Student: What surface of the target does this minibinder cover?

Tutor: A helix and the neighboring strands and loops of a Haemophilus sulfurtransferase of the TusA family. All structures and binding effects here are model predictions, not experimental findings.

Student: The target sequence is: MQTYSLDLTGYRCPMPLLIAKQTFINCSKPSQFCLLLNIESYIDIKQLCKNLAIDILDESQNNQQIRMLLKVNR

The starting binder is: GIKAELEINEDGSPKTEKVVEIVREALEESSDESLAQDILDLFRKNGFKNPFALFDPKYNELFFLVKDPDDEHLYILRIKLQ

A model of the two together, with the target as the first chain:
């Protein structure tokens, strides 16, 4: 099982959500993702994870950025 | 050719230069109307998986997501159109 890094801090809303969604629905095998988000995207990404049954394994915040470790079970 | 600024997620992945080359070729050859489809077609022709385009009309930006067939690395491109 591979772990991928996905830095979404350089994109304006709603692009972080749309990029994450497309990335996750295109997973062909169980994968882990380490996401780096601006804090304003956190709620959207948490809801996306709930909608897609993605496990949030860990999350931490540093200033205005959030790091999430996710397990996509596709 | 189409004038645009190109940004790609820089992480030292081995196919970064190829991805940039494909986009630059399309910018030289395509019309405004065909650019996104031409890029998707070129990615498919070159073996990339799940090519997908997102358009942000507020900022006139195209985003492309493509997956390396060999190691499933995700390339994210932002193209700022003039």

Each trial alters the parent, the best binder so far. What's L65F likely to do to binding?

Tutor: Likely diminish it. L65, on the binder's third strand, rests against target I19 and Q22. The variant has no reliable pose, so crowding by the larger ring is only a guess.

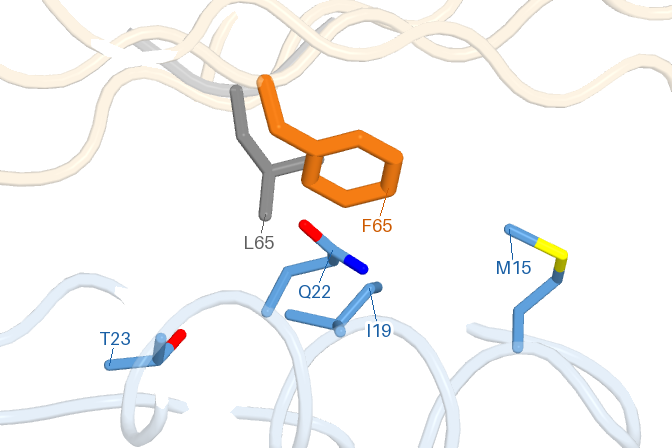
L65F near target M15, I19, Q22 and T23, with the old side chain gray, the new one orange and target residues blue. These views use one predicted model apiece and draw its polar contacts as dashes; the text follows the consensus of the predictions, so the two can differ.

Student: Which direction does binding move with L65E?

Tutor: Sharply downward, in the prediction. Again the pose is uncertain, but burying a charge beside target I19 would probably be costly. Leucine stays.

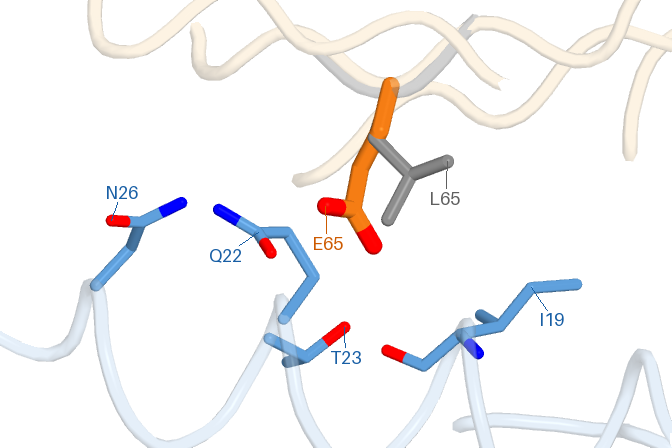
L65E laid onto the parent's pose, with target I19, Q22, T23 and N26.

Student: Weaker or stronger: the binder with I76A?

Tutor: Weaker, by prediction. I76, on the fourth strand, touches target Y11 and I19. Alanine may be too short to fill that space, though the variant cannot be placed with confidence.

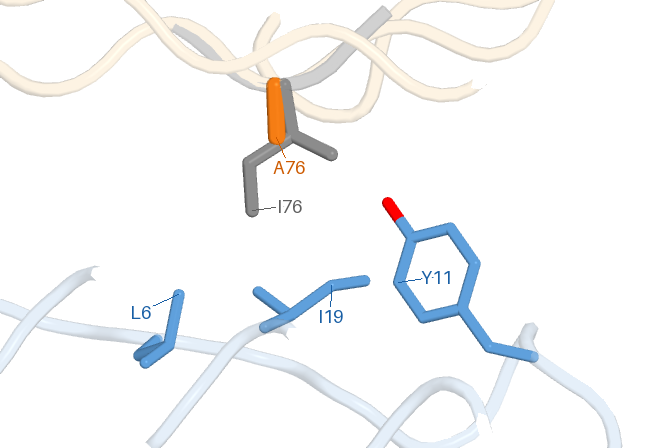
I76A laid onto the parent's pose, with target L6, Y11 and I19.

Student: Is binding diminished in the D71G variant?

Tutor: No, it is predicted to be enhanced, and this becomes the parent. The loop aspartate only grazes target Q2 and Y4, whereas glycine makes a backbone hydrogen bond to Y4, perhaps because it lets the loop bend more freely. Elsewhere, binder N9 gains hydrogen bonds to target D7 and Y11, while binder N50 leaves target N26.

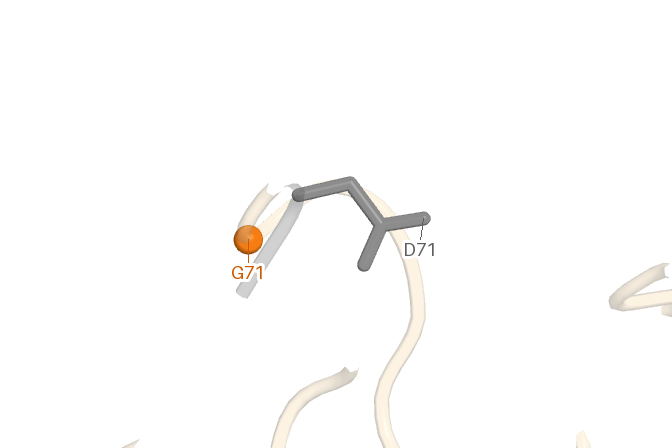
D71G, with no target residue close enough to be drawn.

Student: What's I76M likely to do to binding?

Tutor: Likely diminish it greatly. Isoleucine sits among target L6, Y11 and I19; methionine meets Y4 and F33 instead. The pose shifts, and binder E61 loses its salt bridge to target R12. Taken with alanine, this suggests that the site needs both bulk and a compact shape.

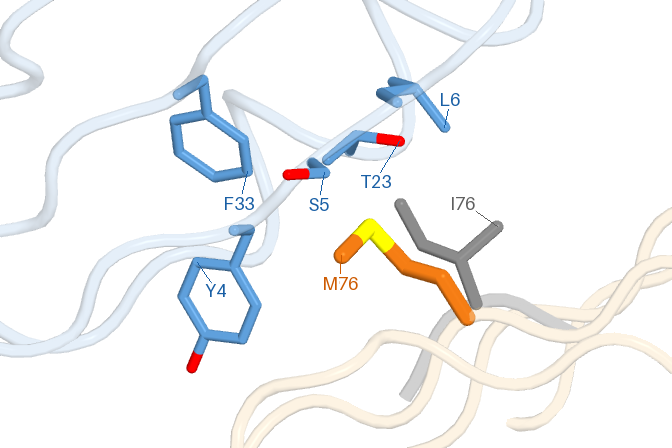
I76M, the parent laid onto the new pose, with target Y4, L6, T23 and F33.

Student: Which direction does binding move with K58R?

Tutor: Upward, in the model, so R58 is kept. The loop lysine has no lasting target contact, while arginine hydrogen-bonds to the backbone of target C13. Its longer reach and broad guanidinium group may make that possible.

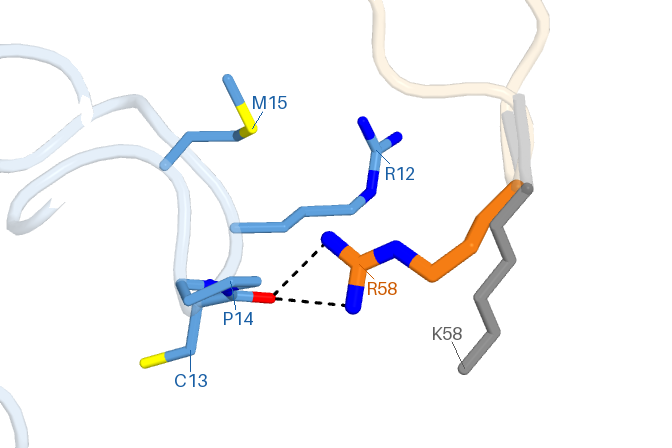
K58R with target R12, C13, P14 and M15.

Student: Weaker or stronger: the binder with D56E+Y59R?

Tutor: Much weaker, as modelled. The binder shifts: position 56 moves from target M15 to Y11, and 59 from target R12 to G10. Binder R58 loses its hydrogen bond, and binder F63 leaves target Y11 and M15. Extra positive charge near target R12 could be responsible, but neither substitution is tested alone.

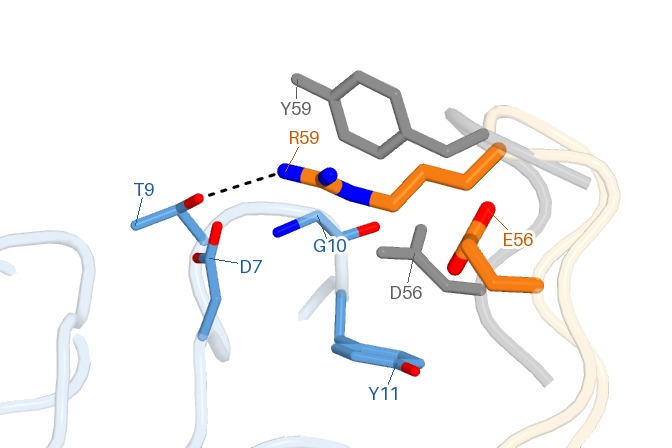
D56E+Y59R, the parent laid onto the new pose, with target D7, T9, G10 and Y11.

Student: Is binding diminished in the N9Q variant?

Tutor: No, predicted binding is about the same, and the parent stands. In this parent, N9 on the first strand only brushes target Y11. The longer glutamine hydrogen-bonds to Y11 and the backbone of target D7, yet these contacts bring no clear gain.

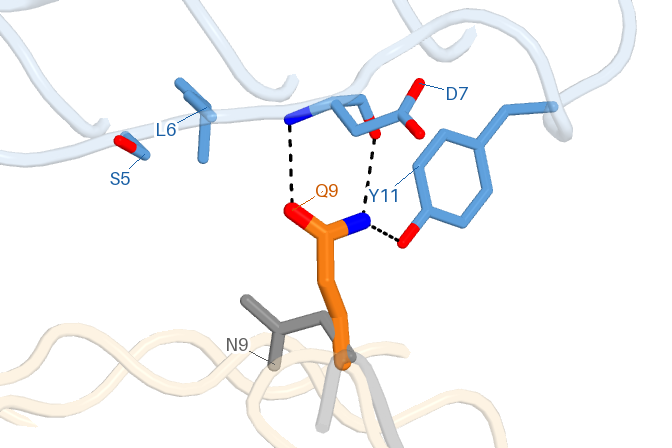
N9Q with target S5, L6, D7 and Y11.

Student: What's E72N+R78Q likely to do to binding?

Tutor: Likely nothing, and neither is kept. Position 72 retains its backbone hydrogen bond to target Q2. Q78 still touches target Y11, but gives up the bond to target G10 along with a positive charge near target R12. Those effects may offset each other, although binder K80 now approaches R12.

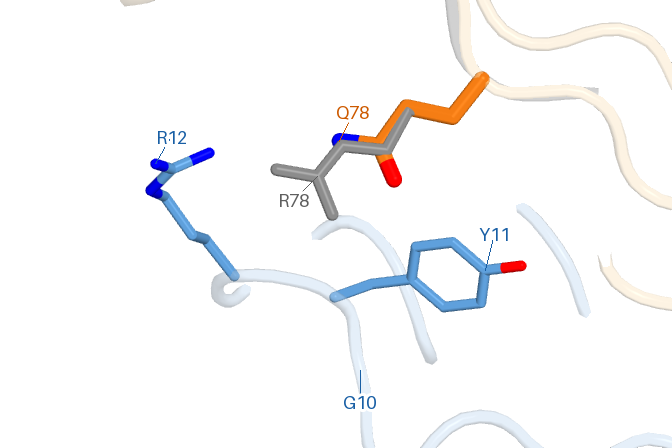
R78Q with target G10, Y11 and R12.

Student: Which direction does binding move with K15S+K67F?

Tutor: Upward, by prediction, and both are carried forward. Binder position 15, in a helix, makes no stable target contact either way. On the third strand, K67 touches target Y4, while phenylalanine spreads across Y4, N26 and C27. Binder N50 also gains hydrogen bonds to N26. The ring is a plausible cause, but its effect is not isolated.

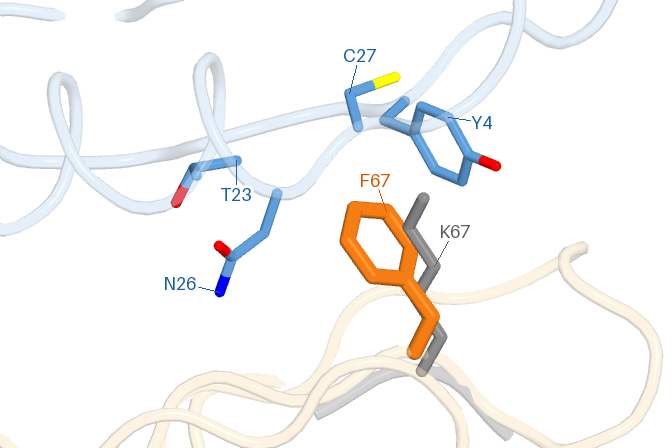
K67F with target Y4, T23, N26 and C27.

Student: Weaker or stronger: the binder with L65K?

Tutor: Far weaker, in the prediction. Lysine trades target I19 and Q22 for T23, and binder F67 comes away from target N26 and C27. Either charge fares badly at 65, suggesting a need for a nonpolar side chain.

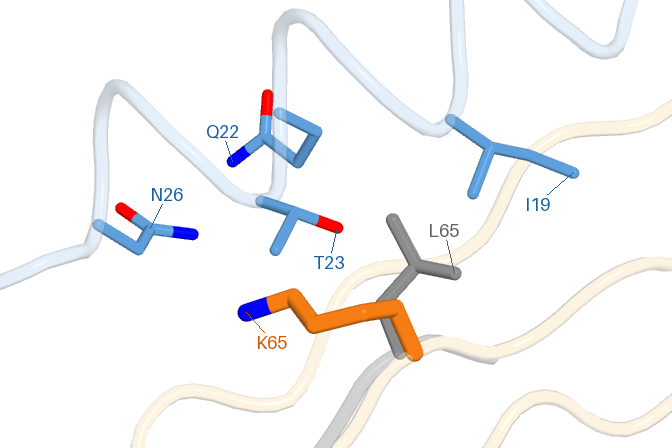
L65K with target I19, Q22, T23 and N26.

Student: Is binding diminished in the D56W+L65I variant?

Tutor: No, computed binding stays about level, so the parent remains. Tryptophan extends the contact from target M15 to R12 and P14, but binder R58 loses its bond to target C13. Isoleucine keeps target I19 and exchanges Q22 for T23. Gains and losses may balance.

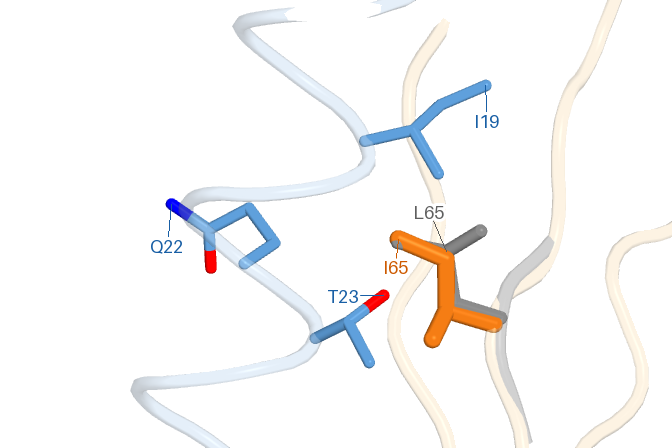
L65I with target I19, Q22 and T23.

Student: What's D56F+R58L likely to do to binding?

Tutor: Likely diminish it severely. In the parent, D56 lies against target M15 and R58 bonds to target C13. A leucine side chain cannot make that bond, but without a dependable pose or separate trials, the cause stays open.

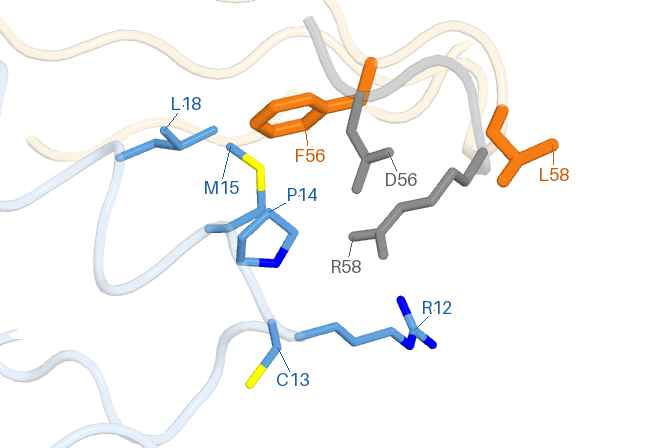
D56F+R58L laid onto the parent's pose, with target R12, C13, P14, M15 and L18.

Student: Which direction does binding move with L65V?

Tutor: Nowhere; the prediction stays roughly flat, and leucine is retained. Where leucine presses on target I19 and Q22, valine just skims I19 and T23. Binder F67 loses some packing while binder N9 gains hydrogen bonds. A smaller aliphatic residue seems tolerable here.

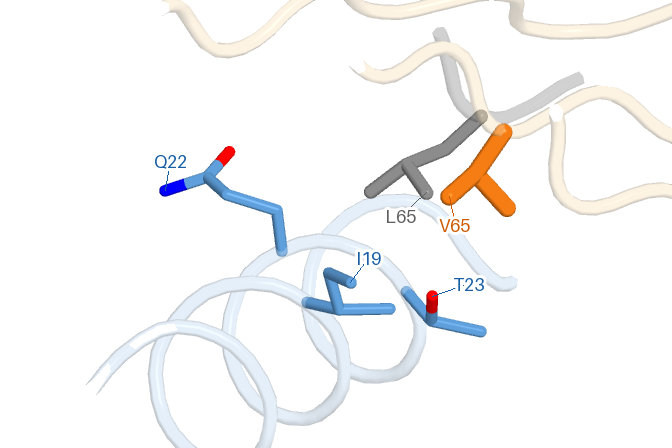
L65V with target I19, Q22 and T23.

Student: Weaker or stronger: the binder with L54M+Y59Q?

Tutor: Weaker, as computed. On the second strand, methionine keeps leucine's contacts with target M15, L18 and I19. Glutamine hardly reaches target R12, which tyrosine lies against. Aromatic rings often pair well with arginine, so that loss may matter, though methionine could contribute too.

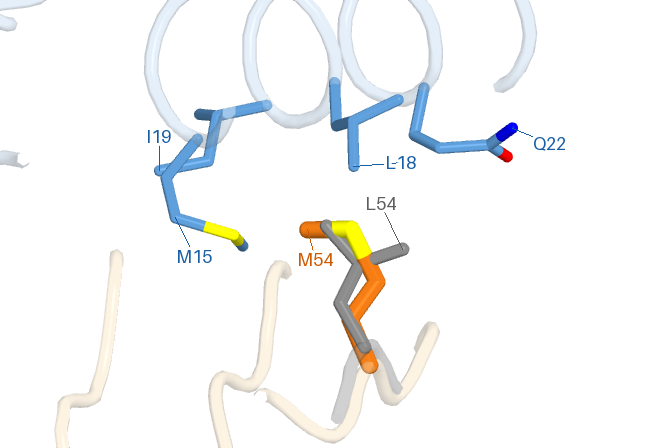
L54M with target M15, L18, I19 and Q22.

Student: Is binding diminished in the F52P variant?

Tutor: Yes, greatly, in the model. Position 52 moves from target Q22 to N26, binder N50 loses its hydrogen bonds to N26, and binder L65 leaves target I19. Proline lacks a backbone NH and may distort the second strand.

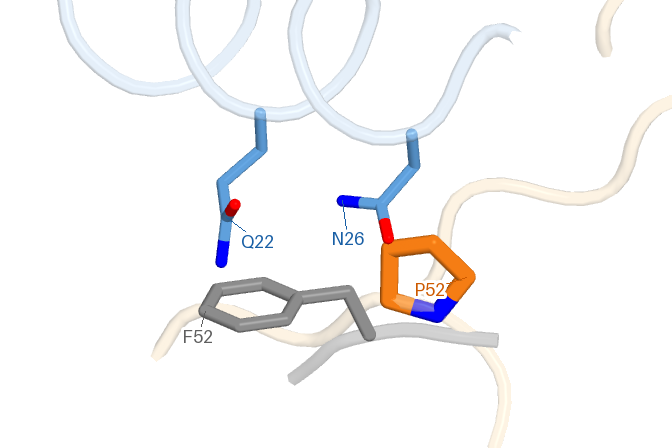
F52P with target Q22 and N26.

Student: What's F63L likely to do to binding?

Tutor: Likely diminish it. Both side chains reach target Y11 and M15 from the third strand, so those partners alone don't explain it. Binder L65, L74 and I76 lose some packing, which suggests the ring supports the surrounding fit.

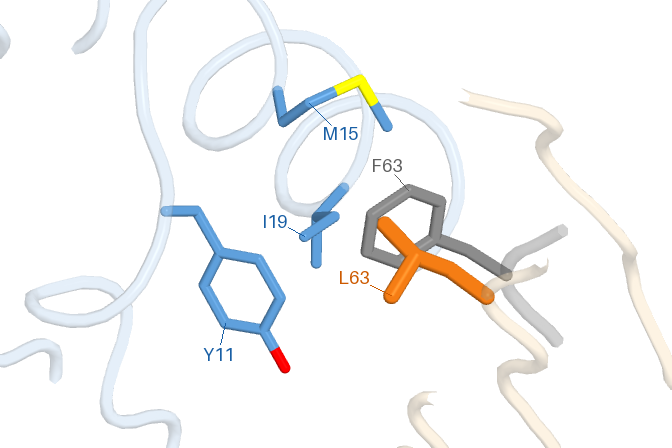
F63L with target Y11, M15 and I19.

Student: Which direction does binding move with N9Q+D11S+F52A?

Tutor: Upward, by prediction, and all are kept. Q9 again hydrogen-bonds to target D7 and Y11, binder position 11 has no persistent contact before or after, and A52 still touches target Q22. Binder F63 gains target I19, while binder L65 leaves it for T23 and N26. N9Q alone makes little difference in an earlier parent, so no single substitution can take the credit. Still, alanine's acceptance suggests that proline's problem is its backbone rather than the missing ring.

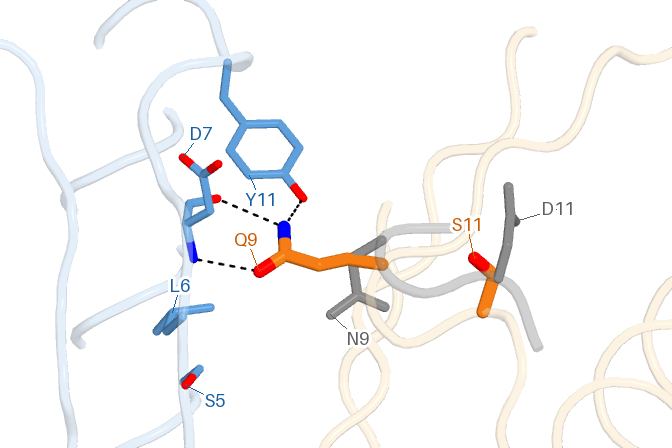
N9Q+D11S with target S5, L6, D7 and Y11.

Student: Which design is best overall?

Tutor: The one carrying N9Q+D11S+K15S+F52A+K58R+K67F+D71G. It is predicted to bind far better than the start, with a confidently modelled interface.

Its sequence is: GIKAELEIQESGSPSTEKVVEIVREALEESSDESLAQDILDLFRKNGFKNPAALFDPRYNELFFLVFDPDGEHLYILRIKLQ

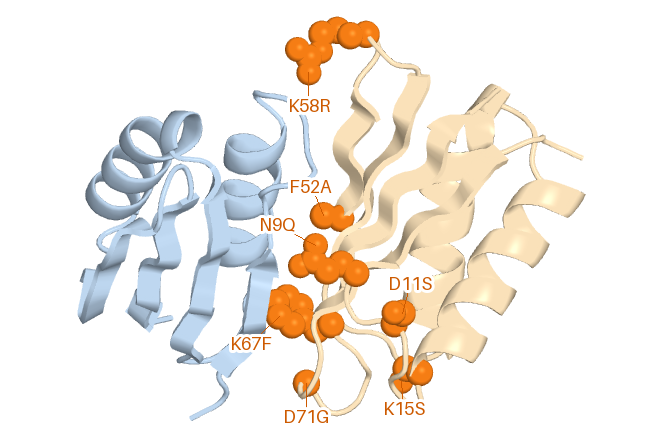
The final complex, target pale blue and binder pale orange, with side chains that differ from the start as orange spheres.

Student: What does this target want from a binder?

Tutor: The predictions favor a nonpolar sheet face over the target's helix and nearby L6 and Y11: leucine at binder position 54, phenylalanine at 63, isoleucine at 76 and an aliphatic residue at 65.

Around that core, they favor glycine at 71 for a backbone bond to target Y4, and arginine at 58 for the backbone of target C13. With less certainty, since the evidence comes from combined substitutions, they favor aromatic rings at 67, against target Y4, N26 and C27, and at 59, against target R12.

They argue against charge or phenylalanine at 65, alanine or methionine at 76, leucine at 63, and proline in the strand at 52.